User: The target is a helix-turn-helix transcriptional regulator from Actinomycetes.

Target sequence: MKWNLRLVAAQRGIWRAIDLHRLLTERGMSVSTGKMSNLWSGTPNSLKLDELDIFCAVLDCRVDELLAPEPVTAARAGDSDAAGPELPRQEQ

Starting antibody Fv, numbered sequentially along each chain: VH: DVQLVESGGGLVQPGGSRKLSCSASGFTISSSTMHWVRQAPEKGLEWVAYISRRFGLKYYADTVKGRFTISRDDPKNTLFLQMTSLRSEDTAMYYCVRLSYISPDDFTNFWGQGTTLTVSS VL: DIVMTQATSSVPVTPGESVSISCRSSKSFLDLLPPPFMYWFLQRPGQSPQLLIYRASDRASGVPDRFSGSGSGTAFTLTISRLEAEDVGVYYCMQESPETTTFGAGTKLELK

Expert: All structures and changes in binding here are predictions, not measurements.

User: What does P to V at position 34 of VL do?

Expert: Predicted binding is unchanged. Proline rests against target R6 and W15, whereas valine makes no lasting contact. VL L33 gains a contact with target L7, which may compensate. The starting antibody remains the working design.

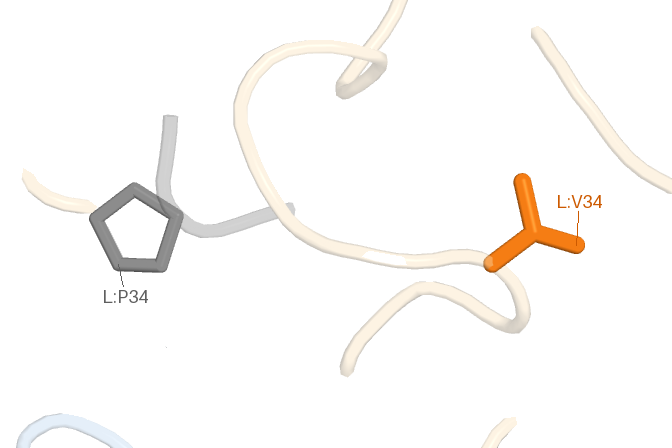
VL P to V at position 34, with the old side chain gray and the new orange; target residues, blue elsewhere, are too distant to appear. Throughout, dashed lines are the polar contacts of just the one model drawn; only those that persist from model to model count as bonds in the text.

User: What about L to V at VH position 57, with F to V at 37 and S to H at 97 in VL?

Expert: This variant is expected to reduce affinity greatly. Beforehand, VH L57 touches target I14 and D19, VL F37 covers target L7, A10, Q11 and W15, and VL S97 grazes W15. Smaller valines may leave gaps, but the new complex cannot be modelled reliably.

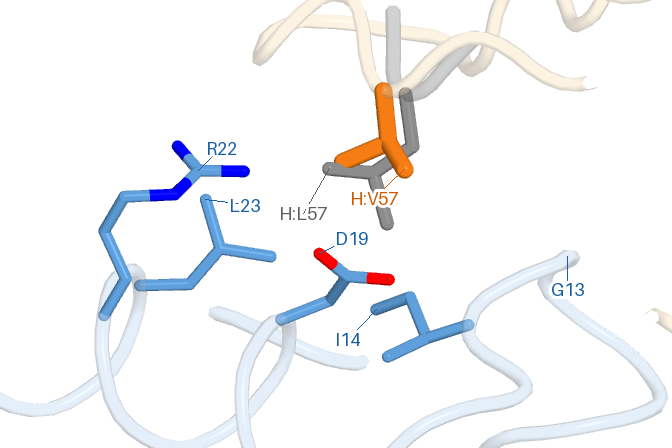
VH L to V at position 57, near target I14, D19 and L23.

User: And L to F at position 32 of VL?

Expert: Predicted binding is improved, and this becomes the working design. Neither side chain touches the target consistently here. VH L57 gains a contact with target L23, but that does not clearly explain the improvement.

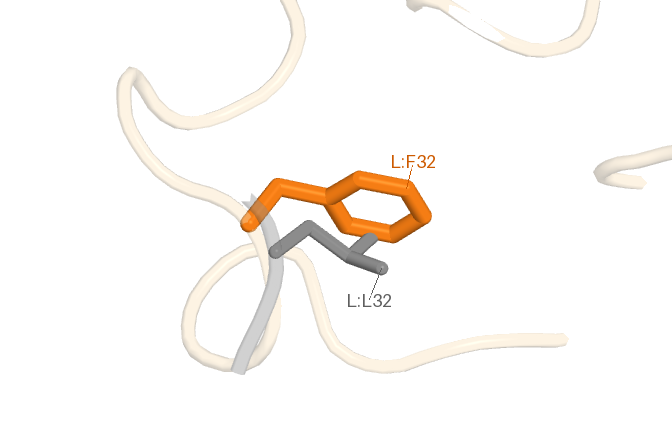
VL L to F at position 32, with no target residue close enough to show.

User: How about Y to N at VH position 50 and L to N at VL position 33?

Expert: Predicted binding is about the same, so neither is kept. VH N50 loses tyrosine's hydrogen bond to the target's G13 backbone, and contacts with target R12, L23 and V58 disappear. VL N33 trades packing against target R6 for a backbone hydrogen bond, possibly offsetting those losses.

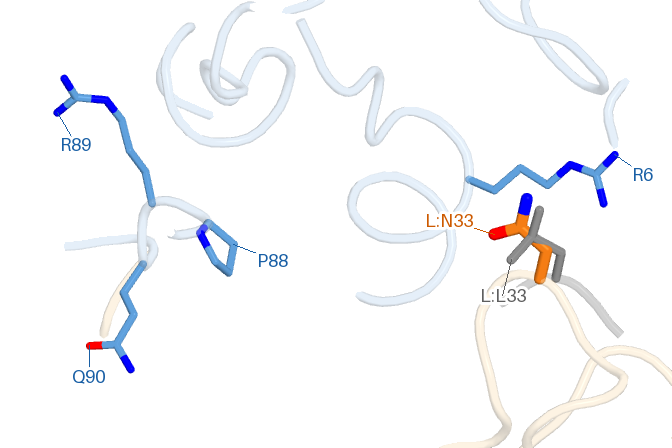
VL L to N at position 33, near target R6 and R89.

User: Next, F to H at VH position 55 and E to D at VL position 99?

Expert: The pair is expected to enhance affinity and joins the working design. VH H55 still lies against target L23, and replaces packing against target V58 with a hydrogen bond to its backbone, which phenylalanine's ring cannot make. VH L57 loses its L23 contact, and VL residue 99 only brushes target R16 either way. The hydrogen bond is a plausible cause, though neither mutation is tested alone.

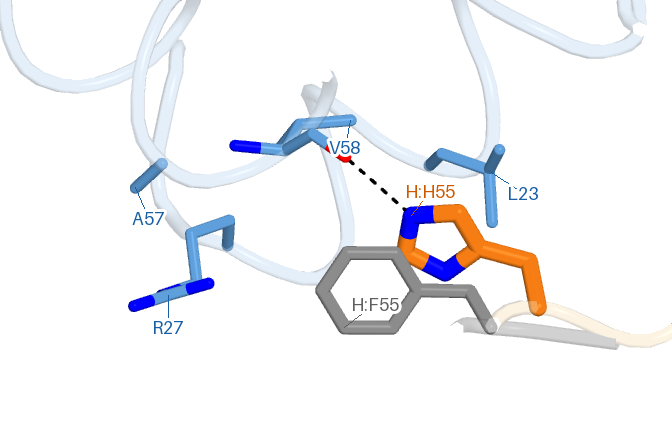
VH F to H at position 55, near target L23 and V58.

User: What of R to K at position 53 and L to I at 99, both in VH?

Expert: They are level with the working design by the score and are not adopted. Lysine stays against the target's similarly charged R12 but loses arginine's salt bridge to target D60. VH residue 99 has no stable contact in either form.

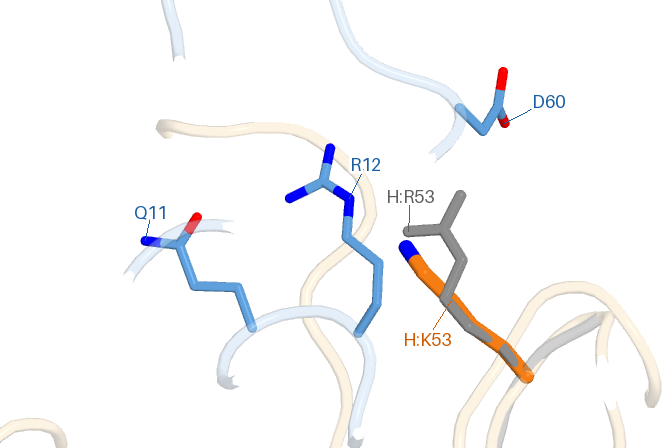
VH R to K at position 53, near target R12 and D60.

User: And Y to W at position 101 with D to N at 105, in VH?

Expert: Predicted binding is reduced. Either aromatic ring leans on target Q11, and VH residue 105 never settles against the target, so the contacts leave the loss unexplained.

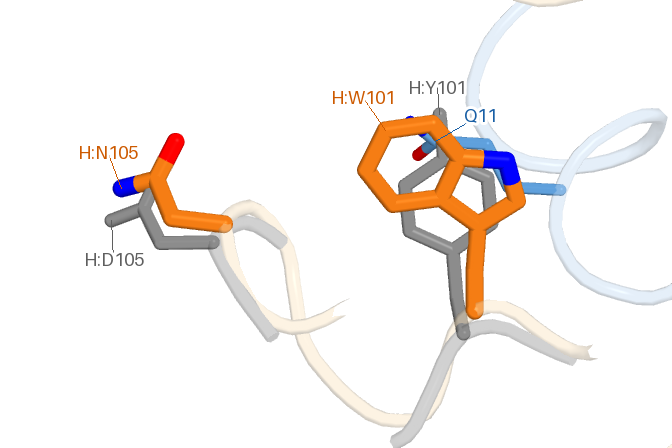
VH Y to W at position 101 and D to N at 105, with target Q11.

User: What does R to K at VH position 53 do alone?

Expert: Expected affinity holds steady, and the working design stands. The salt bridge to target D60 goes again, while VH Y59 gains packing and a hydrogen bond with target W15. That bridge appears dispensable or replaceable here.

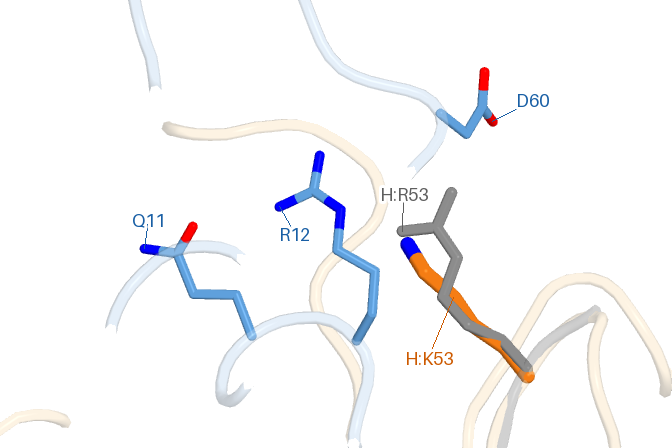
VH R to K at position 53, near target Q11, R12 and D60.

User: And P to I at VH position 104?

Expert: Predicted binding is unchanged, so proline stays. It touches only target E65, whereas isoleucine also reaches N4 and L7 and hydrogen bonds through its backbone to Q11 and E65. However, VH Y50 and S52 lose interactions with target G13, and VH L57 with target D19, so gains and losses may cancel.

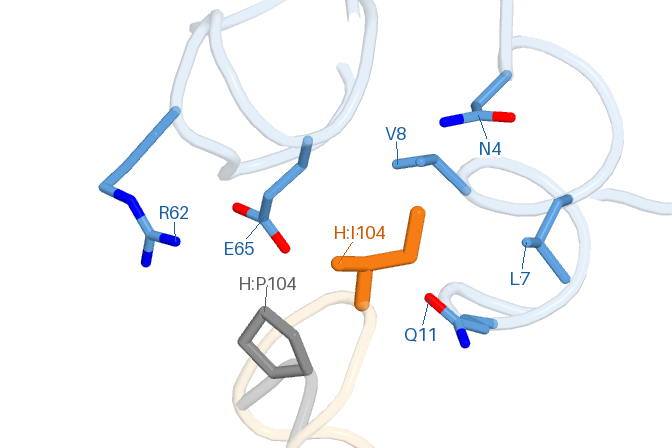
VH P to I at position 104, near target N4, L7, Q11 and E65.

User: What if VH combines R to K at position 53 with P to I at 104?

Expert: The combination is inferior by the score, although each mutation is neutral alone. The binder shifts: lysine lacks the bridge to target D60, and isoleucine touches only target E65, without the extra contacts it makes on its own.

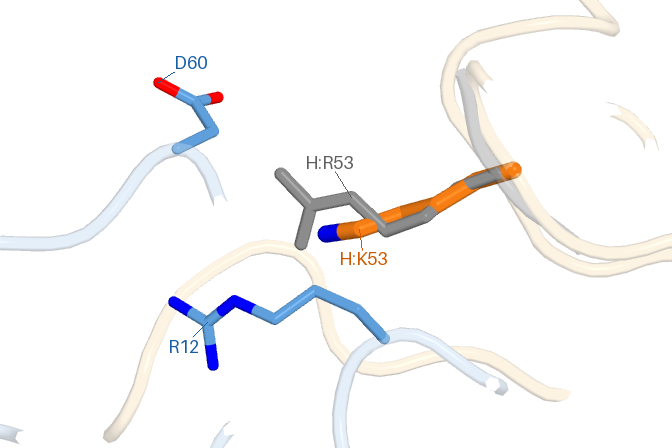
VH R to K at position 53, beside target R12 and D60.

User: How does F to D at VL position 32 fare?

Expert: It is expected to reduce affinity. Neither residue holds a contact, and a new one between VL P34 and target L7 does not explain the loss. With phenylalanine ahead of both leucine and aspartate, the position may prefer a large aromatic group.

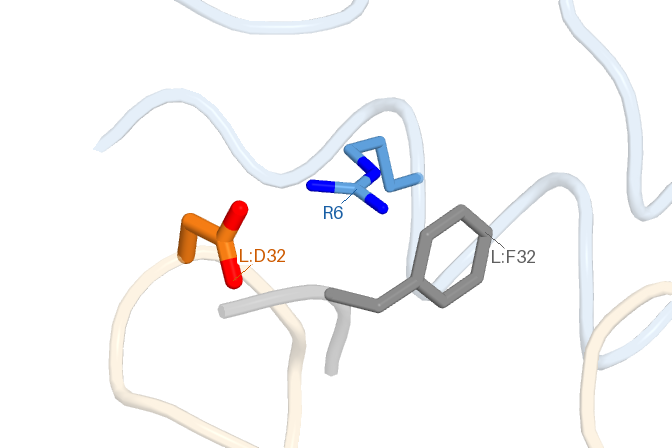
VL F to D at position 32, with target R6.

User: And L to K at VH position 57 with L to V at VL position 33?

Expert: Predicted binding is sharply reduced. Lysine keeps leucine's contact with target D19 but loses the hydrophobic I14, while the shorter valine scarcely reaches target R6. Lost packing at either site could be responsible.

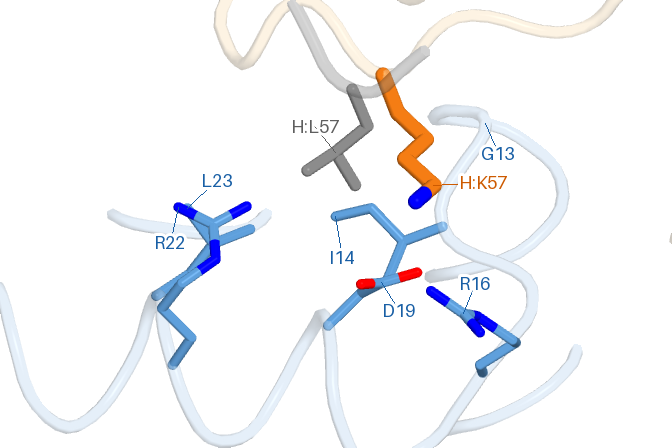
VH L to K at position 57, near target I14 and D19.

User: What about Y to R at VH position 50?

Expert: This variant is far inferior by the score. Tyrosine hydrogen bonds to the target's G13 backbone and W15, whereas arginine merely skims W15. Since asparagine is tolerated in an earlier pair, the problem may be a long, positive side chain facing an arginine-rich surface, more than the missing bonds.

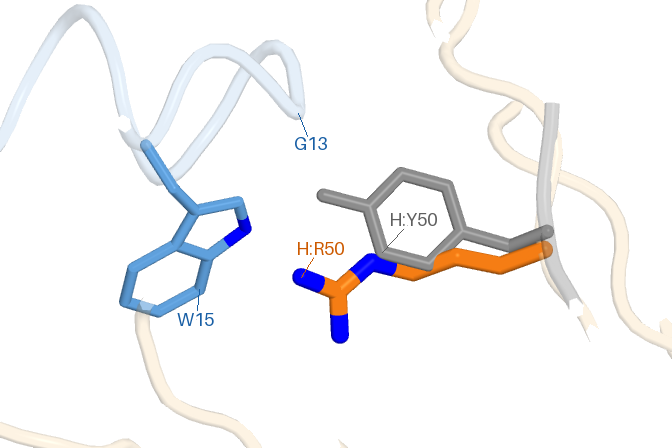
VH Y to R at position 50, with target G13 and W15.

User: Now T to V at position 33 and R to K at 53 in VH, with D to T at VL position 58?

Expert: Together they are expected to enhance affinity, and all three enter the working design. Valine settles against target R12, which threonine only grazes. Lysine loses the bridge to target D60 but adds a backbone-to-backbone hydrogen bond with R12. VL residue 58 makes no lasting contact, and VL F37 loses target Q11. A closer fit around R12, whose hydrocarbon stem suits valine, may explain the gain, but no single mutation can be credited.

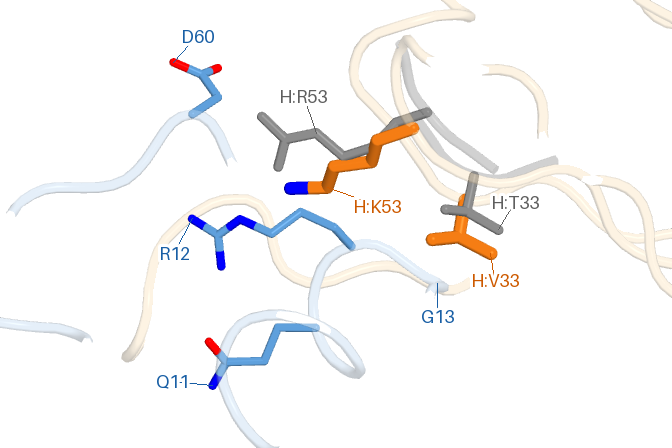
VH T to V at position 33 and R to K at 53, near target R12, G13 and D60.

User: How does P to I at VH position 104 behave in this background?

Expert: Here predicted binding is reduced. Isoleucine, like proline, touches only target E65, and VH R54 loses its salt bridge to target D60. That bridge may matter more now that VH residue 53 supplies none.

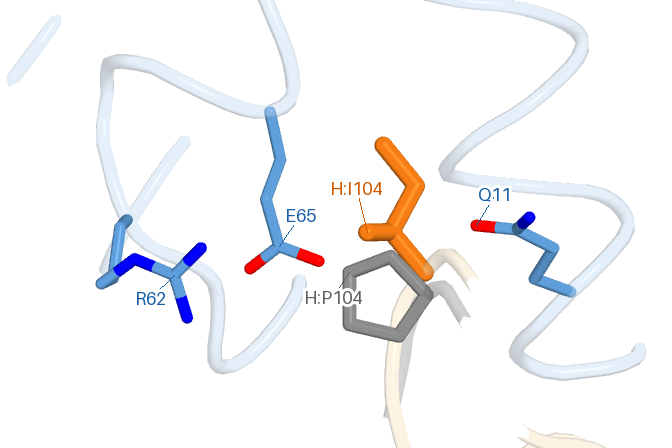
VH P to I at position 104, near target Q11, R62 and E65.

User: And R to L at position 54, K to I at 58 and P to I at 104, all in VH?

Expert: A large drop in affinity is expected. Leucine touches target D60 but cannot pair with its charge, and VH residue 58 holds no contact either way. VH I104 adds target N4, L7 and Q11, yet VH V33 loses target R12 and VH Y50 loses target G13. The losses apparently outweigh the gains.

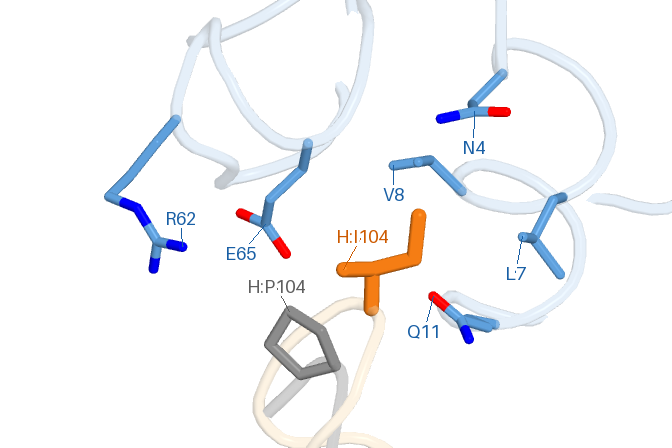
VH P to I at position 104, among target N4, L7, Q11 and E65.

User: What about Y to W at position 101 and P to I at 104 in VH, with F to L at VL position 29?

Expert: The variant is inferior by the score. Tryptophan keeps the contact with target Q11, while isoleucine exchanges target E65 for L7 and a hydrogen bond to Q11. VL residue 29 has no stable contact before or after, but VL D31 loses its backbone hydrogen bond to target R6, which may contribute.

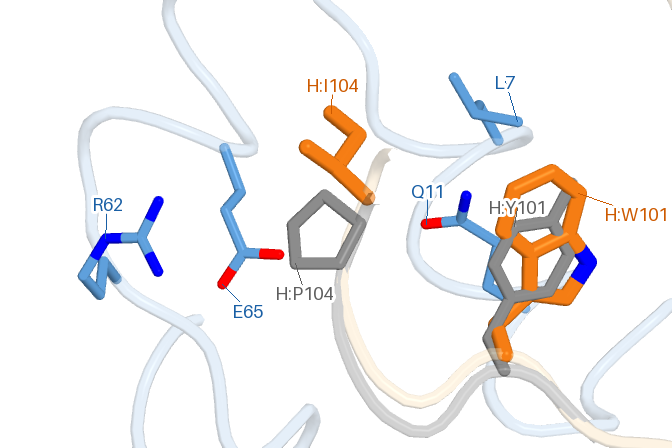
VH Y to W at position 101 and P to I at 104, near target L7, Q11 and E65.

User: And just Y to W at position 101 with P to I at 104, in VH?

Expert: Predicted binding is again reduced, even without the VL mutation. Tryptophan stays on target Q11, and isoleucine engages L7 and Q11 besides E65. Elsewhere, VH Y50, VH Y59 and VL D31 lose interactions with target G13, R16 and R6, respectively, suggesting that altering this loop unsettles the others.

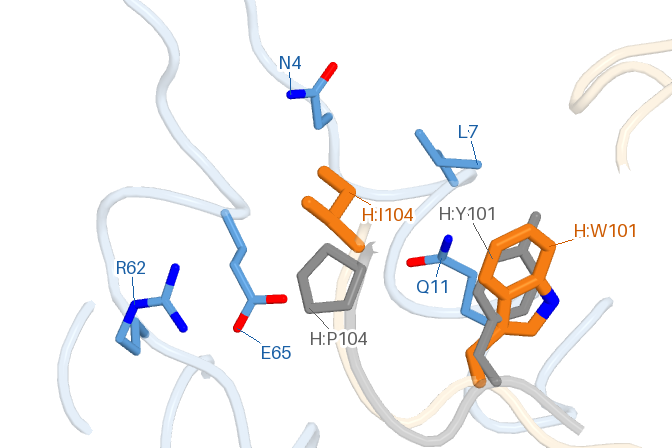
VH Y to W at position 101 and P to I at 104, near target N4, L7, Q11 and E65.

User: Which design is best overall?

Expert: The working design with VH V33, K53 and H55 and VL F32, T58 and D99. Its predicted binding is greatly improved over the start, and its interface is modelled with confidence.

Its sequence: VH: DVQLVESGGGLVQPGGSRKLSCSASGFTISSSVMHWVRQAPEKGLEWVAYISKRHGLKYYADTVKGRFTISRDDPKNTLFLQMTSLRSEDTAMYYCVRLSYISPDDFTNFWGQGTTLTVSS VL: DIVMTQATSSVPVTPGESVSISCRSSKSFLDFLPPPFMYWFLQRPGQSPQLLIYRASTRASGVPDRFSGSGSGTAFTLTISRLEAEDVGVYYCMQESPDTTTFGAGTKLELK

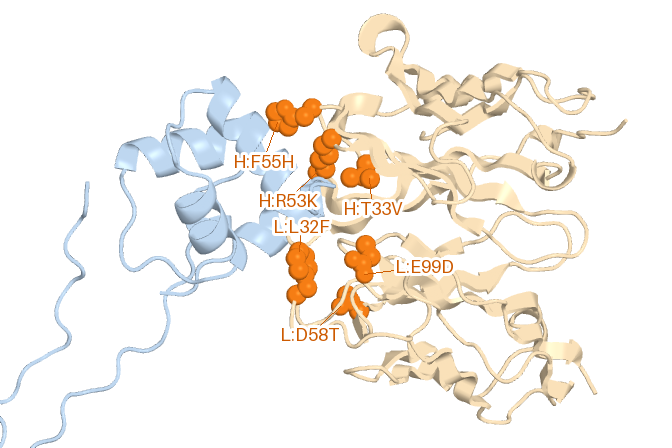
The whole final complex, with the target pale blue, the binder pale orange and mutated side chains as orange spheres.

User: What does this target want from a binder?

Expert: The predictions favor hydrophobic and aromatic cover around target L7 and W15, supplied by VL L33, F37 and F32, the last touching target R6, W15 and W40 in the final model. In VH, they favor small, nonpolar V33 with K53 at target R12, positive R54 at target D60, and hydrophobic L57 at target I14. Hydrogen-bonding rings complete the site: VH Y50 at target G13 and W15, VH H55 at target V58, and VH Y59 at target D19. Several of these preferences rest on combined mutations or on contacts alone.

The predictions argue against arginine at VH 50, aspartate at VL 32, and combinations that replace VH R54, L57 or Y101. They also favor keeping VH P104, since isoleucine brings no predicted gain even when it adds contacts.